# Mutating a minibinder against RecX

The target is the regulatory protein RecX from Enterobacterales.

Target sequence: MSDTTERTRHAKLLERATRILAMRDHSEAEFRRKLVQSSERAARFAKSETPPEPPSAEELDKVVDWCYQHGWLDDAHFAERYLAGRSRKGYGPQRIRQELGQKGVEKSLIDEALSAAEIDWQSQAFNLAERKFGHPLPTAWEQKVKVQRYLMTKGFYMEDIRAIYENFGH

Starting minibinder: QSLADIRASFAESFLELMDDLKAKARSSDSDDDDDDGDGDDDDTRERARAAVKRFLAFYRALLEELAQ

Predicted starting complex, target first:
């Protein structure tokens, strides 16, 4: 592969990277997938009789390194911001852990983000339940089960859910 | 090679960004489901403004990288 061709391919990958990262923060794993997907999409619409080859691992690593040099990729920072946004939307810690894992963030970084955030998950669950079911929360057993089920689907741990009725039920 | 080529590349890349923002606003079932979105028009505008701001900074860094 000629030096000019290599530079042209690199420039196109850098361009794609800027558009992907402009949209939002990404984990490294999600960014790599999108960069490959964006390149494959462009190859399908190329006018050339022989579409360009997919990016190699070395070409992807070069772009990823460039992004790290500029501070545009940071899985710890991504996890922190993701957690803050999802918690504000009413999701609990069990679900947020699952989502960050699916995005390729390492477990240690997920644990660090959850610990550093110092979120009172019992209070979060209580506030969410009141928004959904009203104030005061229902006291009838069947209605309590509905509250607990709703909070479990949002990803709160049963320990935190159970604490709502012990700490806030008065 | 020329200033016209640089302007065309920037314009094409910017229009692709606008298309991506438009597509994201239309698609509710994407894997990229935006965590920042909460249905407020001001939040949508703020996300678009932030995306354009980041794009301009990133494209400047791109041009510096290619000048080396």
């Amino acid at each position: 592969m000629s030096d000019t061709t290599e530079r042209t391919r690199h420039a196109k990958l850098l361009e794609r990277a800027t558009r992907i990262l402009a949209m939002r923060d990404h984990s490294e794993a999600e960014f790599r997938r999108k960069l490959v997907q964006s390149s494959e999409r462009a190859a399908r619409f190329a006018k050339s009789e022989t579409p360009p080859e997919p990016p190699s691992a070395e070409e992807l690593d070069k772009v990823v390194d460039w992004c790290y040099q500029h501070g545009w990729l940071d899985d710890a920072h991504f996890a922190e911001r993701y957690l803050a946004g999802r918690s504000r939307k009413g999701y609990g810690p069990q679900r947020i852990r699952q989502e960050l894992g699916q995005k390729g963030v390492e477990k240690s970084l997920i644990d660090e983000a959850l610990s550093a955030a110092e979120i009172d998950w019992q209070s979060q669950a209580f506030n969410l339940a009141e928004r959904k079911f009203g104030h005061p929360l229902p006291t009838a057993w069947e209605q309590k089960v509905k509250v607990q089920r709703y909070l479990m689907t949002k990803g709160f741990y049963m320990e935190d859910i159970r604490a709502i009725y012990e700490n806030f039920g008065h | 090679q020329s200033l016209a080529d640089i302007r065309a590349s920037f314009a094409e890349s910017f229009l692709e960004l606008m298309d991506d923002l438009k597509a994201k606003a239309r698609s509710s079932d994407s894997d990229d489901d935006d965590d920042d979105g909460d249905g407020d028009d001001d939040d949508t505008r703020e996300r678009a403004r932030a995306a354009v701001k980041r794009f301009l900074a990133f494209y400047r860094a791109l041009l510096e990288e290619l000048a080396q």

Every structure and binding outcome described here was computed, and none was measured in an experiment.

## The two helices and the loop between them

Step 1 applied Leu21Ala/Asp32Lys/Glu65Ile to the starting binder. Leu21 had rested against RecX Met23, Asp32 had formed a salt bridge with RecX Arg24 while lying near the target's Glu30, and Glu65 had leaned on RecX Leu14 and Trp66. The variant underperformed badly in silico, leaving the starting design as the incumbent. It could not be placed reliably on the target, and with both helices and the loop altered, no one mutation could be blamed.

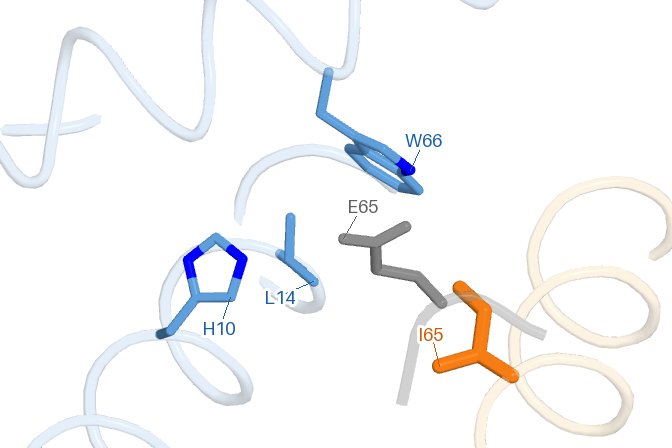
Glu65Ile overlaid on the earlier pose near RecX His10, Leu14 and Trp66, with the old side chain in gray, the new one in orange and target residues in blue. Throughout, dashed lines are the polar contacts of just the one model drawn; some don't hold up in repeat predictions, and the text doesn't count them.

Step 2 was Ile6Arg/Leu17Phe/Phe58Arg. On helix 1, Ile6 had made no lasting contact and Leu17 had touched RecX Met23. On helix 2, Phe58 had nestled among the target's Thr18, Leu21, Ala22 and Trp72. The modelled interaction got much weaker, and no dependable binding mode emerged. A likely cause was arginine at 58, since burying a charge against a mostly nonpolar patch means stripping away its water with little in return.

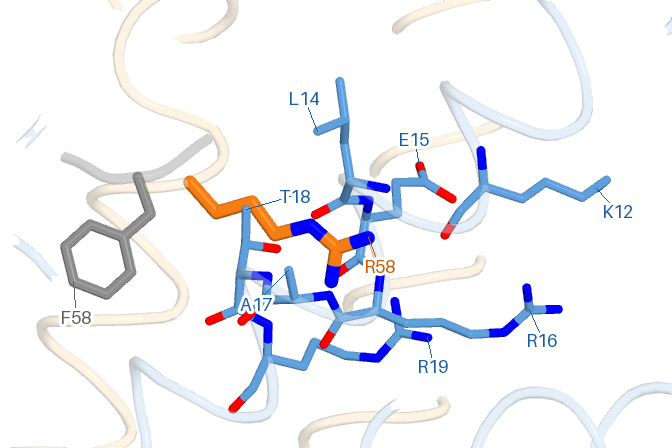
Phe58Arg superimposed on the earlier pose, with RecX Lys12 and Leu14 through Arg19.

## Helix 2 at RecX Leu14 and Trp66

In step 3, Ala61Asn/Leu62Tyr/Glu65Leu changed the far end of helix 2. Ala61 had touched RecX Trp72, Leu62 had sat among the target's Leu14, Glu15 and Trp66, and Glu65 had shared that leucine and tryptophan. This design fell far below the incumbent in silico. The binder shifted: Asn61 and Leu65 met RecX Trp66, Tyr62 met RecX Ala11 and Leu14, and binder Asp20 and Lys24 came off the target's Met23. Tyrosine may have been too bulky for the space leucine had filled.

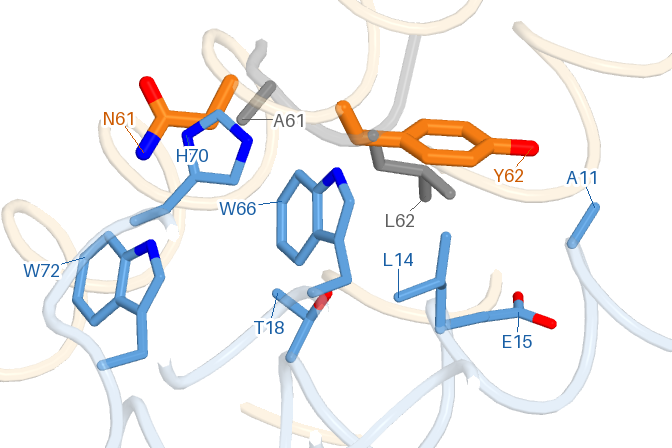
Leu62Tyr and Ala61Asn among RecX residues including Ala11, Leu14, Trp66 and Trp72.

Step 4 combined Ser13Ala/Glu16Asp/Glu65Asp. Ser13 had hydrogen-bonded to RecX Arg19, Glu16 had lain against the same arginine, and Glu65 had covered RecX Leu14 and Trp66. The result was a far weaker modelled interaction. In a shifted pose, Ala13 touched RecX Glu15, Asp16 formed a salt bridge with RecX Arg19, and Asp65 hydrogen-bonded to RecX Trp66 and His70. However, Asp65 did not reach the target's Leu14, and binder Lys24, Phe55 and Tyr59 lost contacts. The new polar bonds apparently could not make up for what was given away.

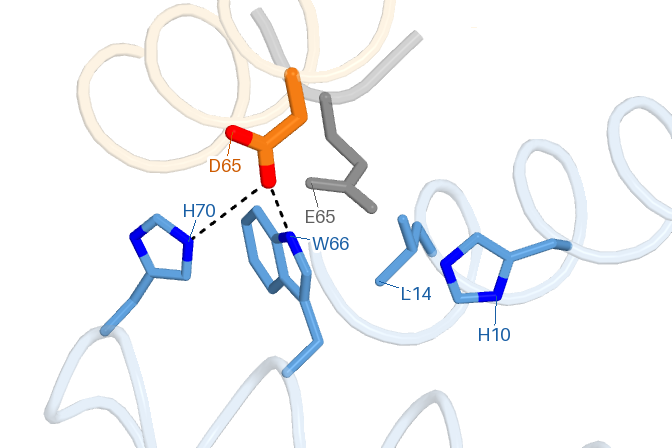
Glu65Asp beside RecX His10, Leu14, Trp66 and His70.

Ala51Val/Leu62Phe followed in step 5. Ala51 had only grazed RecX Ala22, whereas Leu62 had been seated against the target's Leu14, Glu15 and Trp66. The pair underperformed in silico. Val51 reached RecX Ala22 and Met23, but Phe62 lay against RecX Ala11 and Leu14, away from Trp66. The binder moved, gaining contacts at its N-terminus while its Asp20 and Leu21 left RecX Met23. Both aromatic replacements at 62 had now settled in the same place, suggesting that a ring fitted the original site poorly.

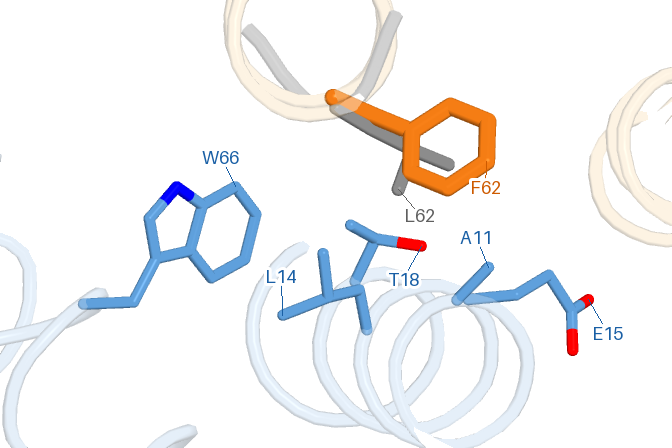
Leu62Phe with RecX Ala11, Leu14, Glu15, Thr18 and Trp66.

## Along the RecX helix from Ala11 to Met23

Step 6 introduced Ile6Arg/Ser9Arg/Arg45Leu. Ser9 had just brushed RecX Glu15, and neither Ile6 nor Arg45 had touched the target consistently. This variant outperformed the starting design in silico and became the incumbent, with all three mutations carried forward. Arg9 formed a salt bridge with RecX Glu15, while Arg6 and Leu45 found no stable partner. Binder Leu62 also picked up RecX Thr18, and Leu66 picked up RecX Leu14. A long cationic side chain reaching an acid that serine had hardly engaged was the simplest explanation, although Ser9Arg was not tested alone.

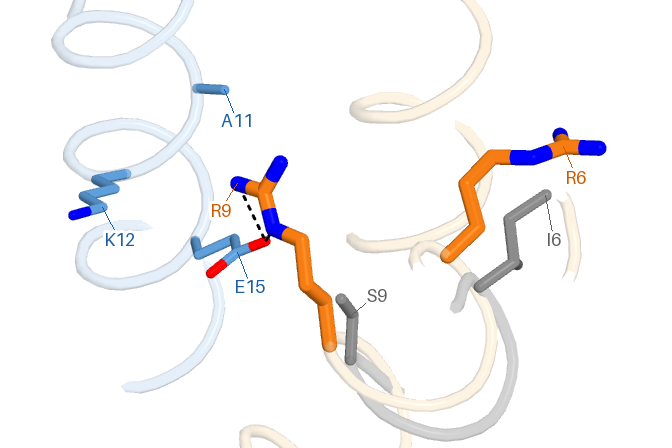
Ser9Arg and Ile6Arg shown with RecX Ala11, Lys12 and Glu15.

Step 7 tried Ser13Asp/Phe55Leu/Glu65Ile on that background. Ser13 and Phe55 had both engaged RecX Arg19, by a hydrogen bond and by packing respectively, and Glu65 had remained on RecX Leu14 and Trp66. The modelled interaction weakened sharply, and the placement was too uncertain to read contacts from. Glu65Ile had now appeared in two such variants, which cast suspicion on it without isolating it.

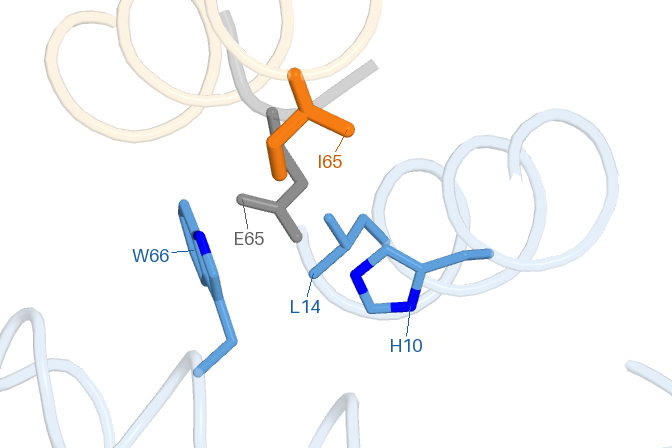
Glu65Ile near RecX His10, Leu14 and Trp66.

Step 8, Glu65Gln/Leu66Ala, altered neighbours near the binder's C-terminus. Glu65 had contacted RecX Leu14 and Trp66, and Leu66 had contacted RecX Ala11 and Leu14. In silico, the design underperformed by a wide margin. Gln65 stayed against RecX Trp66 and hydrogen-bonded to it, but neither new residue held the target's Leu14, and binder Ala61 lost RecX Trp72. Uncovering this hydrophobic surface probably cost more than the hydrogen bond returned.

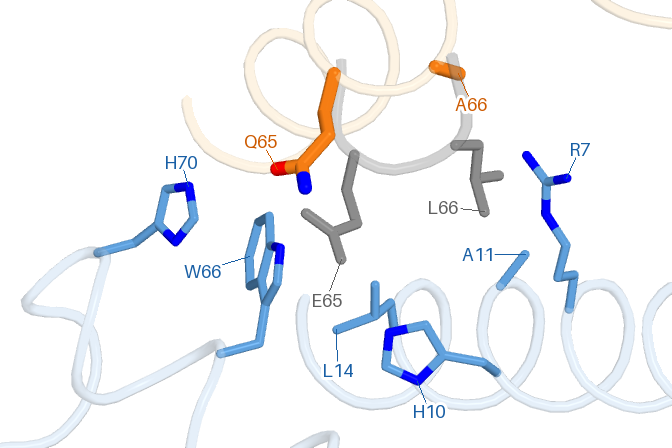
Glu65Gln and Leu66Ala with RecX residues including Ala11, Leu14, Trp66 and His70.

In step 9 the mutations were Phe55Tyr/Tyr59Lys. Phe55 had lain against RecX Arg19, and Tyr59 had only skimmed RecX Glu15 and Thr18. The modelled interaction became much weaker. Lys59 made a salt bridge with the target's Glu15, but Tyr55 kept just a glancing contact with RecX Ala22. On helix 1, Ser13 lost RecX Arg19, and Leu17 and Lys24 lost RecX Met23. The added charge pairing seems to have been outweighed by looser contact along both helices.

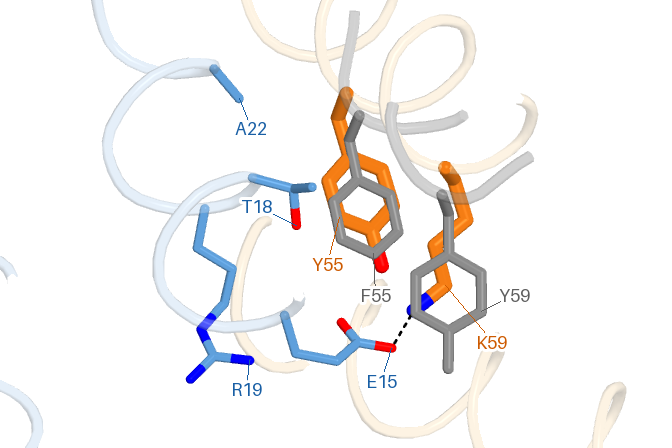
Phe55Tyr and Tyr59Lys facing RecX Glu15, Thr18, Arg19 and Ala22.

Step 10 was Phe58Arg/Ala61Val. Both original residues had touched RecX Trp72, with Phe58 also covering the target's Thr18, Leu21 and Ala22. The variant heavily underperformed the incumbent in silico and gave no trustworthy pose. As in step 2, a charge at that nonpolar site was a plausible cause, and the effect of valine could not be separated from it.

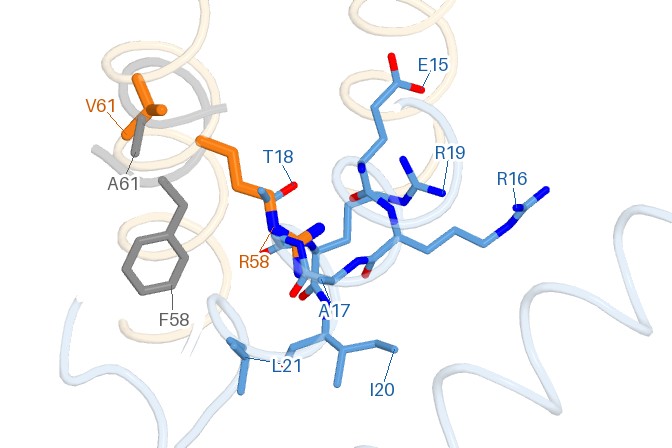
Phe58Arg and Ala61Val overlaid on the earlier pose, with RecX Glu15 through Leu21.

Glu16Arg/Ala51Glu/Gln68Phe made up step 11. In the incumbent, Glu16 had packed against RecX Arg19 and formed a salt bridge with it, Ala51 had lightly touched RecX Ala22, and the terminal Gln68 had no regular partner. A large drop in the modelled interaction followed, with no well-defined complex. Repulsion between the new Arg16 and the target's Arg19 would make chemical sense, but there were no reliable contacts to confirm it.

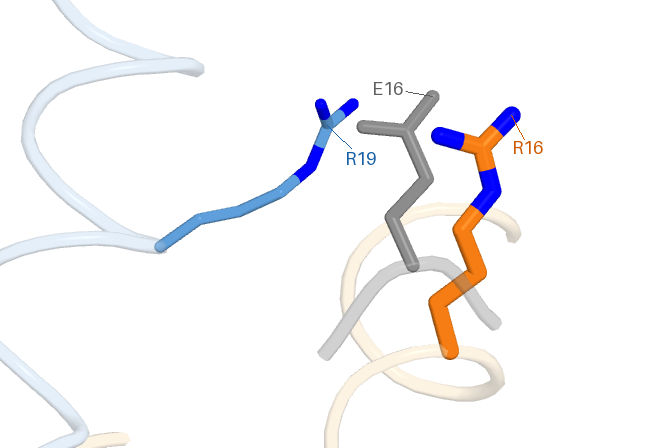
Glu16Arg next to RecX Arg19.

Step 12 brought Leu17Lys/Phe58His/Glu65Val. Leu17 had rested on RecX Met23, Phe58 on the patch around RecX Ala22 and Trp72, and Glu65 on RecX Leu14 and Trp66. The design underperformed severely in silico, and its position on the target was unresolved. Lysine and histidine are both more polar than the residues they replaced, so lost hydrophobic packing was a reasonable guess, though the shorter side chain at 65 could also have mattered.

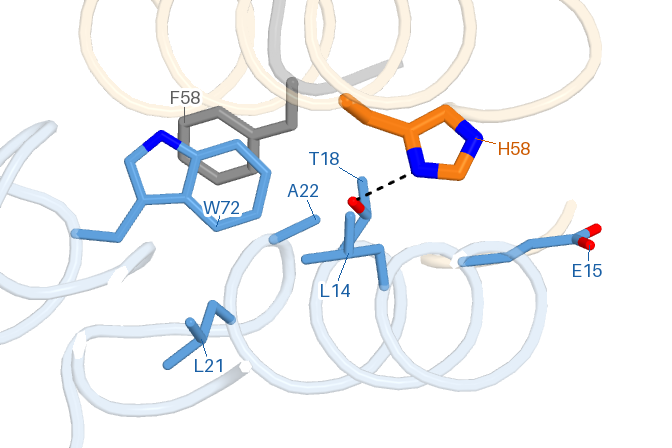
Phe58His with RecX residues including Thr18, Leu21, Ala22 and Trp72.

Step 13 tested Glu16Pro/Arg47Asp. Glu16 had been paired with RecX Arg19, while Arg47 had made no persistent contact. The modelled interaction got far weaker. Pro16 still touched the target's arginine but could not form the salt bridge. The pose shifted, separating binder Arg9 from RecX Glu15, Ser13 from RecX Arg19, and Leu62 from RecX Thr18. Proline lacks the backbone NH that a helix uses for hydrogen bonding, so it may have distorted this stretch of helix 1.

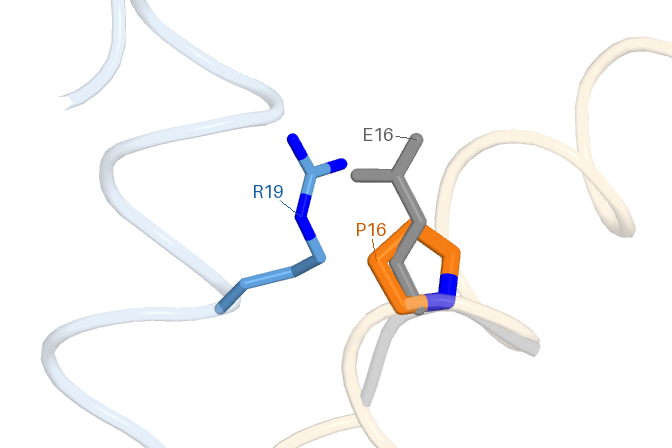
Glu16Pro beside RecX Arg19.

## Around RecX Arg19 and Trp72

Step 14 paired Ser13Asn/Ala61Val. Ser13 had hydrogen-bonded to RecX Arg19, and Ala61 had touched RecX Trp72. The modelled interaction got stronger, and both mutations passed into a new incumbent. Asn13 hydrogen-bonded to the target's Glu15 as well as Arg19, while Val61 fitted against RecX Trp66, His70 and Trp72. Binder Arg54 gained a salt bridge with RecX Asp25 and traded a backbone partner, RecX Met23, for RecX Leu21, although binder Leu66 lost RecX Leu14. Each slightly larger side chain kept its old partner and reached further, so either or both could have helped. The result also pointed to Phe58Arg as the main problem in step 10.

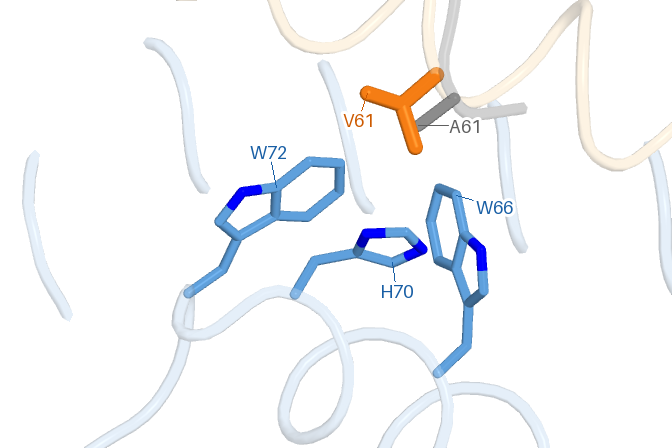
Ala61Val with RecX Trp66, His70 and Trp72.

In step 15, Asn13Val/Phe58Leu replaced the asparagine bridging RecX Glu15 and Arg19 and the ring lying on RecX Thr18, Leu21, Ala22 and Trp72. The variant underperformed the new incumbent in silico. Val13 touched the same partners without hydrogen bonds, and Leu58 kept the same neighbours as phenylalanine. New salt bridges appeared elsewhere, but binder Asp20 left RecX Met23 and Leu62 left RecX Trp66. The missing hydrogen bonds, leucine's smaller surface, or both may have been responsible.

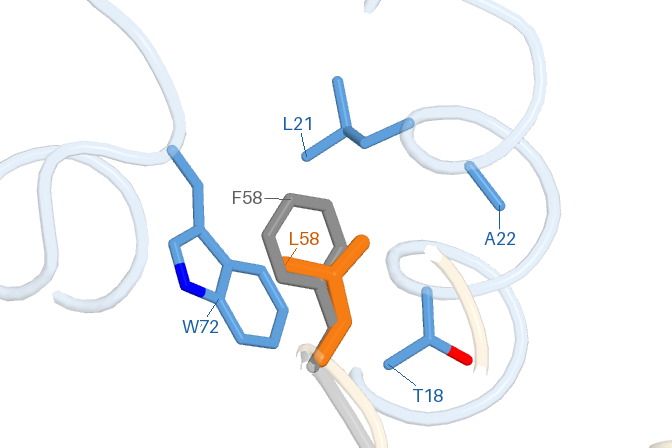
Phe58Leu among RecX Thr18, Leu21, Ala22 and Trp72.

Step 16 was Leu17Val/Asp20Glu/Phe58Tyr. Leu17 and Asp20 had both flanked RecX Met23, and Phe58 had occupied its usual patch beside RecX Trp72. The modelled interaction stayed about level, so the incumbent was retained. Tyr58 reproduced the phenylalanine's contacts, Glu20 stayed on the target's Met23, and Val17 touched RecX Arg19 instead. Keeping a six-membered aromatic ring probably preserved the fit at 58.

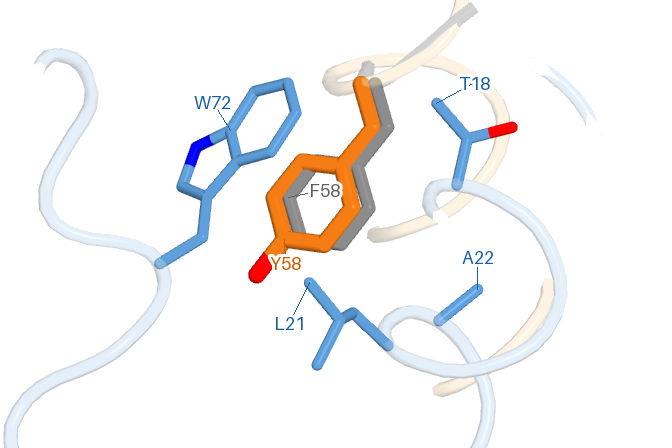
Phe58Tyr among RecX Thr18, Leu21, Ala22 and Trp72.

## The binder's acidic loop

Step 17 made the loop mutations Ser30Glu/Asp32Ala/Asp35Glu. In the incumbent, Ser30 and Asp32 had no consistent partners, and Asp35 had made a backbone hydrogen bond with RecX Tyr91. The variant roughly matched the incumbent in silico and was not adopted. Binder Glu30 and Ala32 remained unengaged, while Glu35 formed salt bridges with RecX Arg24 and Lys103, lay against RecX Tyr82 and made a backbone hydrogen bond with RecX Arg86. These extra contacts did not explain the flat result. Possibly a flexible loop paid for them in lost freedom of movement.

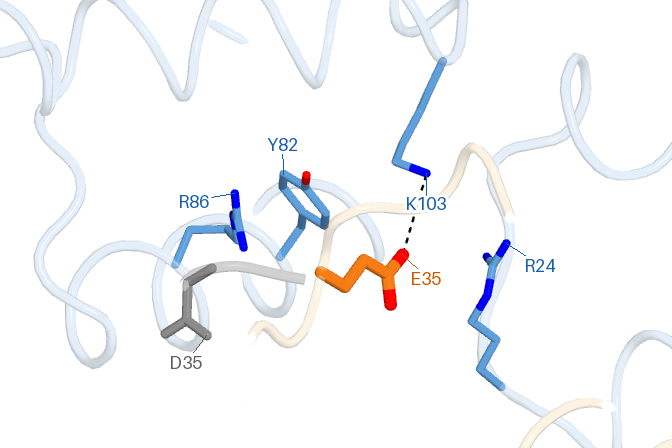
Asp35Glu with RecX Arg24, Tyr82, Arg86 and Lys103, the old binder superimposed on the new pose.

## The whole interface

The best design came from step 14 and carried Ile6Arg/Ser9Arg/Ser13Asn/Arg45Leu/Ala61Val. It far outperformed the starting binder in silico, and its interface was predicted with confidence.

Final sequence: QSLADRRARFAENFLELMDDLKAKARSSDSDDDDDDGDGDDDDTLERARAAVKRFLAFYRVLLEELAQ

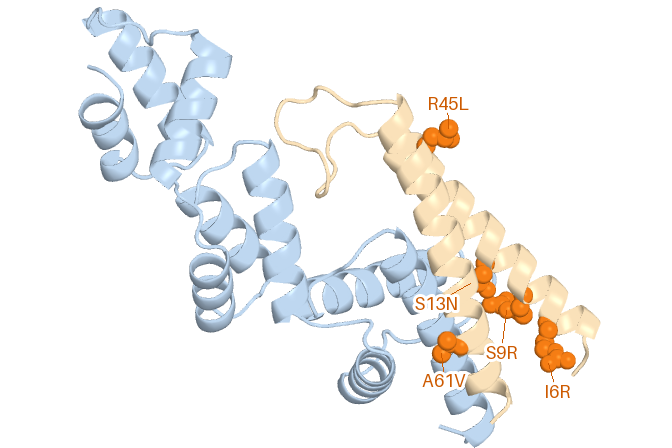
The final complex, with RecX in pale blue, the binder in pale orange and the side chains that differ from the start as orange spheres.

The predictions favored a closely fitted, mostly hydrophobic face on binder helix 2. That meant phenylalanine or tyrosine at 58, valine at 61 against the target's Trp66, His70 and Trp72, and leucines at 62 and 66 along the RecX helix from Ala11 to Thr18. Binder Phe55 and Arg54 extended this face toward RecX Ala22 and Asp25. Glu65 also looked worth keeping, since every variant that replaced it was predicted to be far weaker.

On helix 1, the predictions favored polar partners for RecX Glu15 and Arg19, namely arginine at 9, asparagine at 13 and glutamate at 16, with binder Leu17, Asp20, Leu21 and Lys24 gathered around RecX Met23. Extra loop contacts brought no predicted gain.

The models disfavored designs with arginine or histidine at 58, an aromatic ring at 62, alanine at 66, or proline or arginine at 16. Because mutations always came in groups, each of these preferences is an inference. Overall, the predictions favored adding contacts while keeping the hydrophobic face seated, and new salt bridges or hydrogen bonds repeatedly failed to make up for lost packing.